# Substitutions in a nanobody against an HTH LytTR-type domain-containing protein

The target was an HTH LytTR-type domain-containing protein from Sphingobacteriaceae: MSCATFQEVFSNNSGVVYQCDLESCFYVEFEGKRAKYSVRNLMQLKRKLDHFKIEEIFAVDSLNPSGVEIVTISTTNYCYILNPLQIIRFRELLDQTFFNLHVNQVLKDCLQYAVLA

The starting binder was a 125-residue nanobody: QVQLVESGGGSVQAGGSLRLSCAASGNISSIRIMGWFRQGPGKEREGVASIRSTGGSTYYTDSVKGRFTISQDNAKNTIYLQMNSLKPEDTAMYFCAGAKRLTWQPLLPEAYDYWGRGTQVTVSS

Here is the predicted structure of the unmutated complex.
Amino acid sequence: MSCATFQEVFSNNSGVVYQCDLESCFYVEFEGKRAKYSVRNLMQLKRKLDHFKIEEIFAVDSLNPSGVEIVTISTTNYCYILNPLQIIRFRELLDQTFFNLHVNQVLKDCLQYAVLA
Amino acid sequence: QVQLVESGGGSVQAGGSLRLSCAASGNISSIRIMGWFRQGPGKEREGVASIRSTGGSTYYTDSVKGRFTISQDNAKNTIYLQMNSLKPEDTAMYFCAGAKRLTWQPLLPEAYDYWGRGTQVTVSS
Repeated sequence: MSCATFQEVFSNNSGVVYQCDLESCFYVEFEGKRAKYSVRNLMQLKRKLDHFKIEEIFAVDSLNPSGVEIVTISTTNYCYILNPLQIIRFRELLDQTFFNLHVNQVLKDCLQYAVLA
Repeated sequence: QVQLVESGGGSVQAGGSLRLSCAASGNISSIRIMGWFRQGPGKEREGVASIRSTGGSTYYTDSVKGRFTISQDNAKNTIYLQMNSLKPEDTAMYFCAGAKRLTWQPLLPEAYDYWGRGTQVTVSS
């Protein structure tokens, strides 16, 4: 079931994140791959991407000769196969998304309860 | 106020190529995505291809994948549709469109705010 109303949270060269007002969910497009996320699953994705260490994912001598990492999201069938540059770009997309969600919540709280002190 | 002007339409034999152009003018900073739509005789307008202004992500309807290419020249505020291996089924009035907001459905005509007058493409067998 699709969300009737989509609000852009953030977009850049690598993708777009939309928030669904009615379903408390997010729609993420990253380099052409599109998926719906619950809040919990989006947080899982962010945590998994943040866990990578840059020096390790670019290492030529790694035990991963293909140079890609596999990221899966529990309770879903989502699977990302990402090279190191894609990991960096995906982290950038999500970092700004979460920043914008925080700012939006602060603004909403301000409008309900007066100017922030 | 955004104005969209299409050019490059015409007649061509099946297997041929055409390149459509759409120049945007006016308050163009408000446009987040542009696209090409087409309407054949007695049919509803359908999305063909669209491109995001930032990042250049492209979207294509299945019937044109591999044959059509959308591109943009941000310096000239122009998008292009390179149409190769044209078929008689591609015959339609082609419209340029632009939208102020990104959408999960980038080939849906109802998501677009600004429309050009169209340019005719005719592909003979």

The site comprised target strand residues, including F6, E8, S11, Y18, E29 and R34, and a loop at N13 and S14. The binder met it with all three CDR loops, and its W104 lay against the target's F6, Y18, Y27, V28, E29 and R34.

None of these binders was made or assayed; all structures and binding effects were predicted. Each candidate carried one substitution in the template, meaning the best design up to that point. Numbering runs sequentially along each chain and follows no antibody scheme.

## A to N at position 111

A111, in the binder's CDR3, had no steady contact with the target. With N here, the binder was predicted to bind more tightly. N111 made no steady contact either, so the contacts did not explain the gain. This candidate became the template.

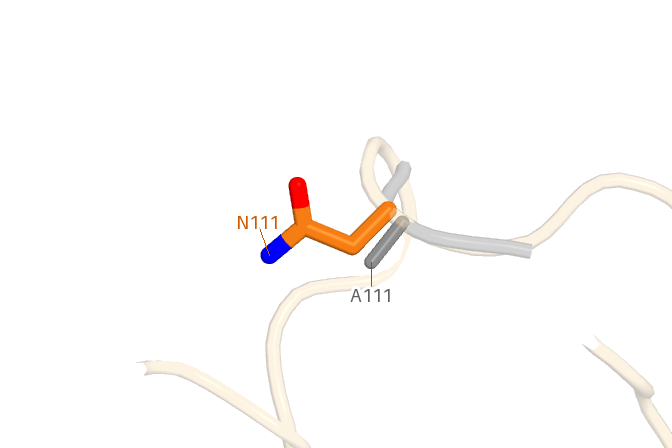
A to N at position 111, with the old side chain gray and the new one orange; target residues, blue in these close-ups, are too distant to appear. Each close-up shows one of several predicted models, with close polar atoms joined by dashes; the description keeps to bonds found in a majority of the models.

## L to M at position 102

L102, in CDR3, packed against the target's Y18. Once M was introduced, the binder became a far weaker one in the prediction, and the template stood. No reliable pose emerged. Branched L may have fitted the aromatic ring better than the longer, more flexible M.

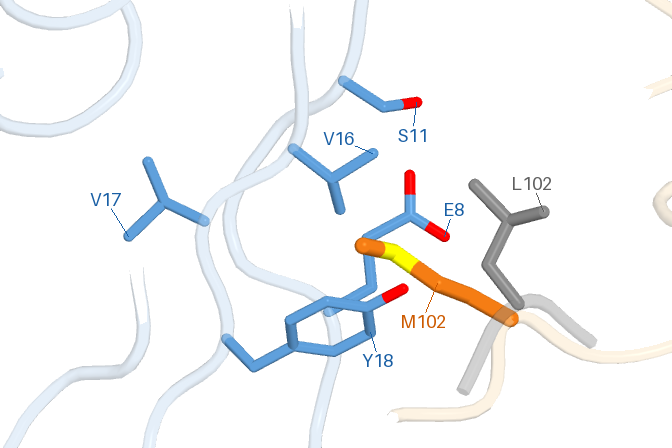
L to M at position 102, overlaid on the template's pose, with target E8, S11, V16, V17 and Y18.

## R to I at position 32

R32, in CDR1, formed a salt bridge with the target's E8 and a hydrogen bond to its S11. Next to the template, the I variant was predicted to bind far worse, and it was dropped. It could not be placed with confidence, probably because a hydrocarbon side chain can supply neither interaction.

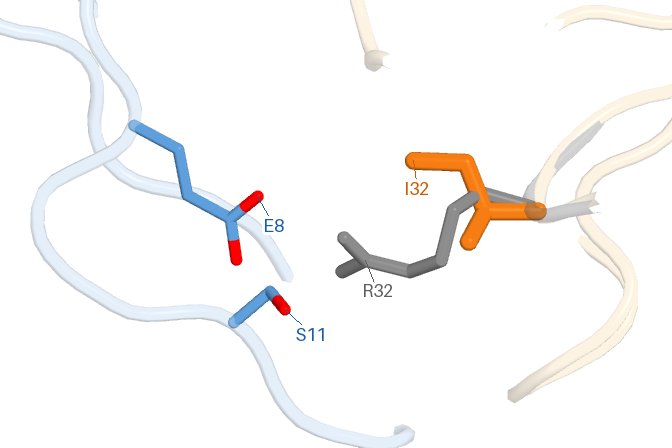
R to I at position 32, overlaid on the template's pose, with target E8 and S11.

## Y to H at position 59

Y59, in CDR2, hydrogen-bonded to the target's E29 and packed against it. What H did to predicted binding was reduce it sharply, so Y stayed. The pose was uncertain. The smaller, more polar ring may have offered too little nonpolar surface.

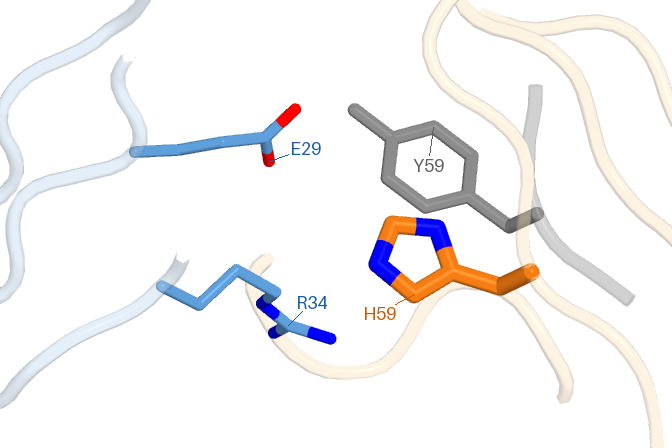
Y to H at position 59, with target E29 and R34.

## P to L at position 106

P106, in CDR3, only grazed the target's R34. With L in its place, the binder was modelled as binding far less tightly, and P was retained. No dependable pose was found. Because proline restricts the backbone, it may have helped shape the loop carrying the binder's W104.

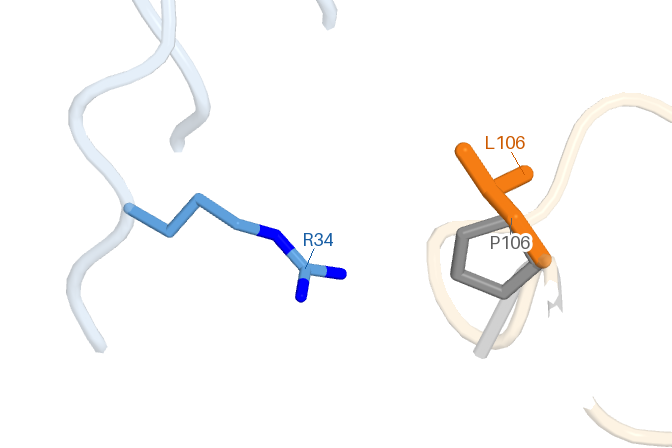
P to L at position 106, overlaid on the template's pose, with target R34.

## R to K at position 52

R52, in CDR2, had hydrogen-bonded to the backbone of target N12 in the starting design, but in this template it only brushed the target's N12, G15 and V16. Once K was introduced, the binder became a much weaker one by prediction, with no settled pose, and the template was kept. K preserved the charge, so the reach or flat guanidinium group of R probably mattered too.

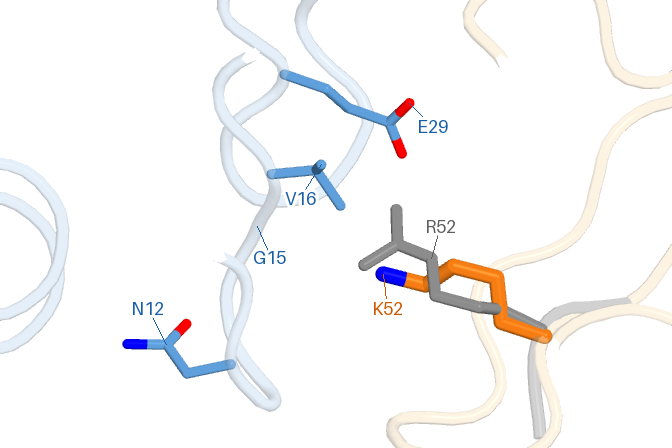
R to K at position 52, overlaid on the template's pose, with target N12, G15, V16 and E29.

## Y to R at position 59

The binder's Y59 still lay against the target's E29 and hydrogen-bonded to it. Next to the template, the R variant was computed to bind far worse and was set aside. Its placement was unreliable. Although R could in principle pair with E29, it would also bring positive charge near the target's R34.

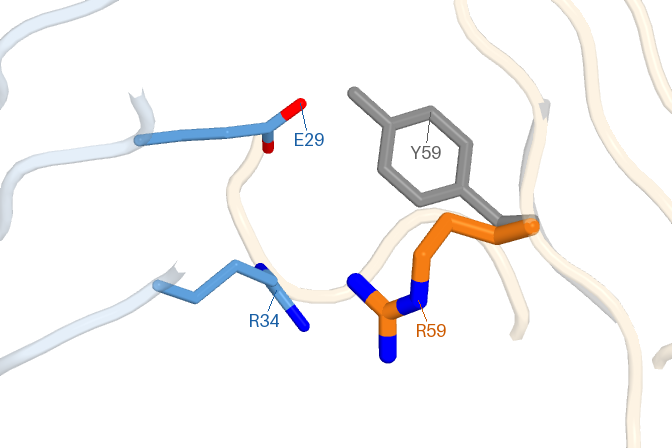
Y to R at position 59, overlaid on the template's pose, with target E29 and R34.

## R to W at position 52

The binder's R52 lightly touched the target's N12, G15 and V16. What W did to expected binding was cut it severely, leaving the template unchanged. No convincing pose resulted. A broad, neutral ring was presumably a poor replacement for a slender, charged side chain.

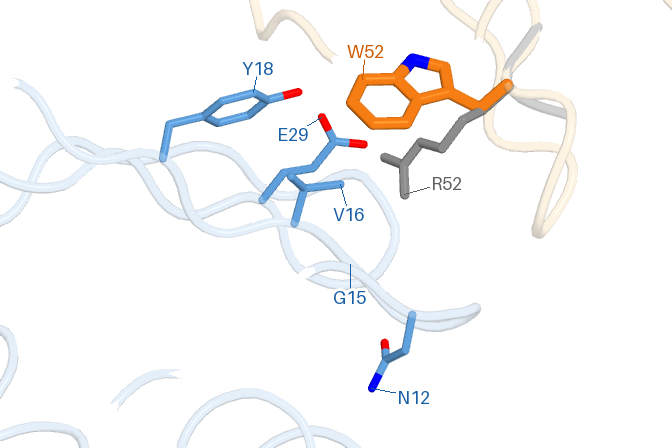
R to W at position 52, overlaid on the template's pose, with target N12, G15, V16, Y18 and E29.

## G to H at position 55

G55, in CDR2, made only glancing contact with the target's N13 in this template. With H here, the binder was predicted to bind much less tightly, so G remained. The candidate lacked a trustworthy pose. A side chain may have crowded the target's loop or disfavored a backbone turn that glycine allows.

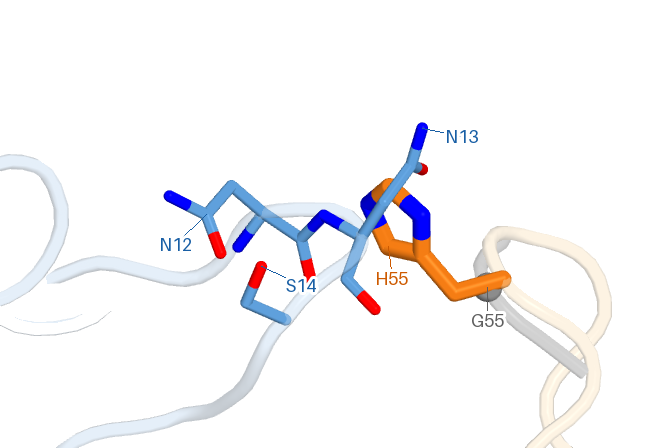
G to H at position 55, overlaid on the template's pose, with target N12, N13 and S14.

## R to Y at position 32

The binder's R32 engaged the target's E8 and S11. Once Y was introduced, the modelled binder became far weaker and was not carried forward. Its position on the target was unresolved. Y can donate a hydrogen bond, but it lacks the charge that probably anchored this residue to E8.

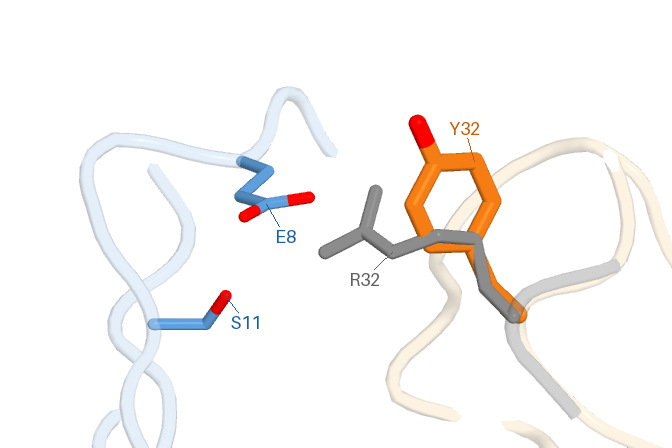
R to Y at position 32, overlaid on the template's pose, with target E8 and S11.

## R to N at position 52

The binder's R52 skimmed the target's N12, G15 and V16. Next to the template, the N variant was expected to bind much worse, and R was kept. Again no pose was secure, which suggested that a short, neutral polar group could not stand in for R.

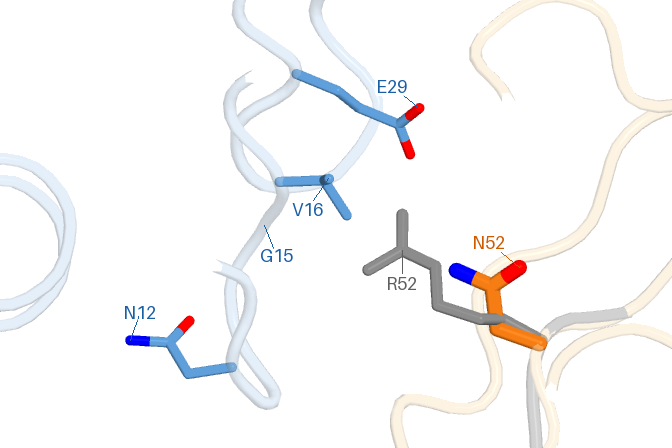
R to N at position 52, overlaid on the template's pose, with target N12, G15, V16 and E29.

## T to I at position 54

T54, in CDR2, made only marginal contact with the target's N13. What I did to predicted binding was improve it. I54 packed against N13, probably because it kept the branched shape of T while extending more nonpolar surface toward the loop. This candidate, carrying N111 and I54, became the template.

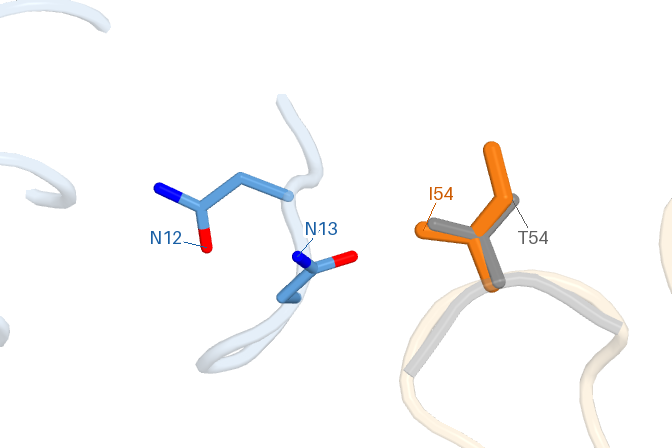
T to I at position 54, with target N12 and N13.

## Y to L at position 59

The binder's Y59 retained its hydrogen bond and packing with the target's E29. With L here, the binder was predicted to bind more tightly, and this candidate became the template.

L59 gave up E29 and packed against the target's R34. Elsewhere, the binder's R52 gained packing on target G15, its L102 on target E8, and its W104 on target E29. The hydrogen bond from Y was thus dispensable. Unlike H or R, a compact nonpolar side chain may have suited the hydrocarbon stem of R34 while letting the other residues settle closer.

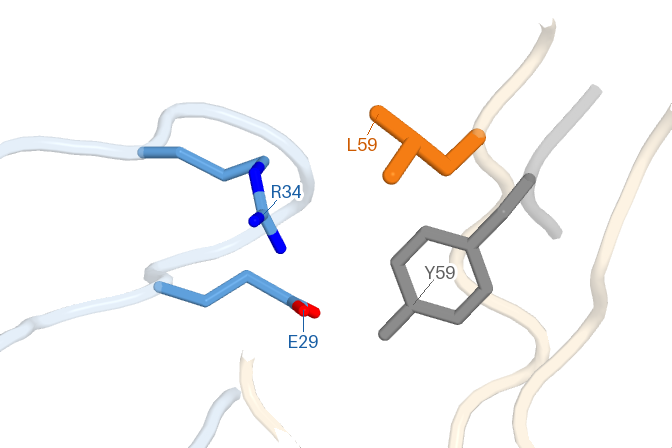
Y to L at position 59, with target E29 and R34.

## T to V at position 103

T103, in CDR3, made a backbone hydrogen bond to the target's Y18. Once V was introduced, the binder became a much weaker one in the computation, so T stayed. The backbone bond survived, but the binder's W104 lost its packing on target E29, and its Q105 lost packing on target F6. Since V resembles T in shape, the missing hydroxyl may have helped position the loop.

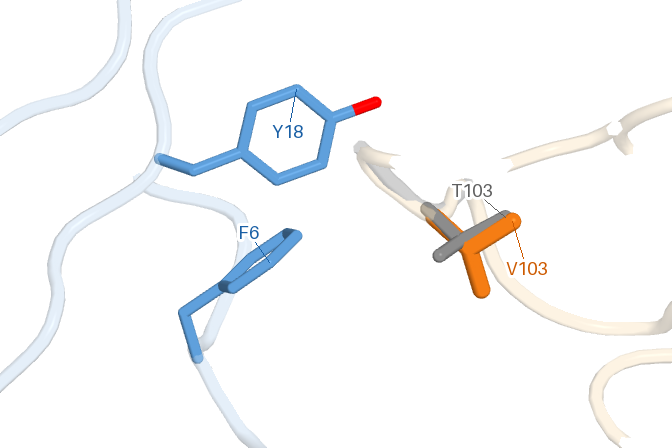
T to V at position 103, with target F6 and Y18.

## R to S at position 52

In this template, the binder's R52 hydrogen-bonded to the backbone of target N12, packed on the target's G15 and V16, and formed a salt bridge with its E29. Next to the template, the S variant was predicted to bind far worse and was discarded. It had no credible pose. Short, uncharged S presumably could not span these partners.

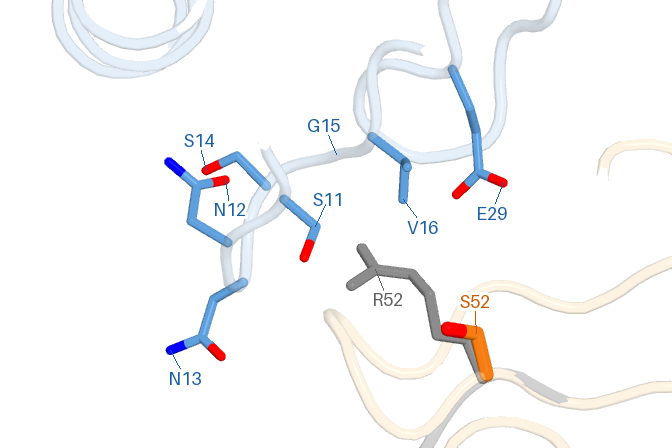
R to S at position 52, overlaid on the template's pose, with target S11, N12, N13, S14, G15, V16 and E29.

## R to A at position 32

The binder's R32 still held its salt bridge to target E8 and hydrogen bond to target S11. What A did to modelled binding was reduce it greatly, and the template stood. A32 made no steady target contact. Together with I and Y, this pointed to a need for a long, positively charged side chain.

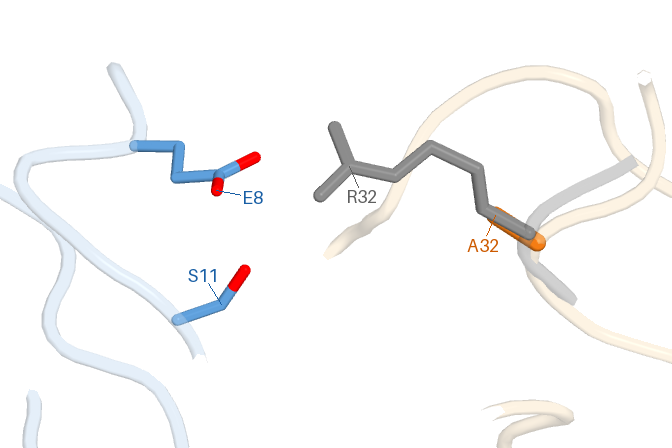
R to A at position 32, with target E8 and S11.

## What the target wants from a binder

The best design combined N111, I54 and L59: QVQLVESGGGSVQAGGSLRLSCAASGNISSIRIMGWFRQGPGKEREGVASIRSIGGSTLYTDSVKGRFTISQDNAKNTIYLQMNSLKPEDTAMYFCAGAKRLTWQPLLPENYDYWGRGTQVTVSS

It was predicted to bind far better than the starting design, although its modelled interface was only moderately certain.

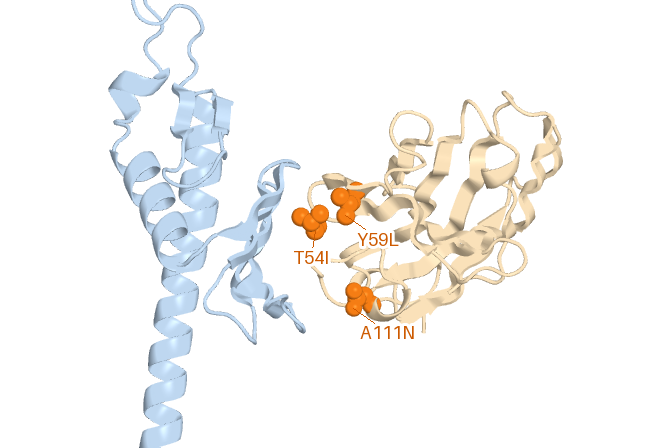
The whole final complex, with the target pale blue, the binder pale orange and the side chains that differ from the start as orange spheres.

The predictions favored R at binder position 32, facing target E8 and S11, and R at position 52, reaching from target N12 to E29. Branched nonpolar side chains suited position 54, against target N13, and position 59, against target R34. The binder's S57 also hydrogen-bonded to target E29, though it was never varied.

In CDR3, the predictions favored L102 against the target's E8, V16 and Y18, along with T103, P106 and, for reasons the contacts left open, N111. The binder's W104 spread across the target's strands and made a backbone hydrogen bond to R34, while its Q105 packed on target F6; neither was substituted.

The predictions argued against replacing either binder arginine, placing H or R at position 59, or adding bulk at position 55. Even conservative changes, K at 52, M at 102 and V at 103, carried large predicted costs.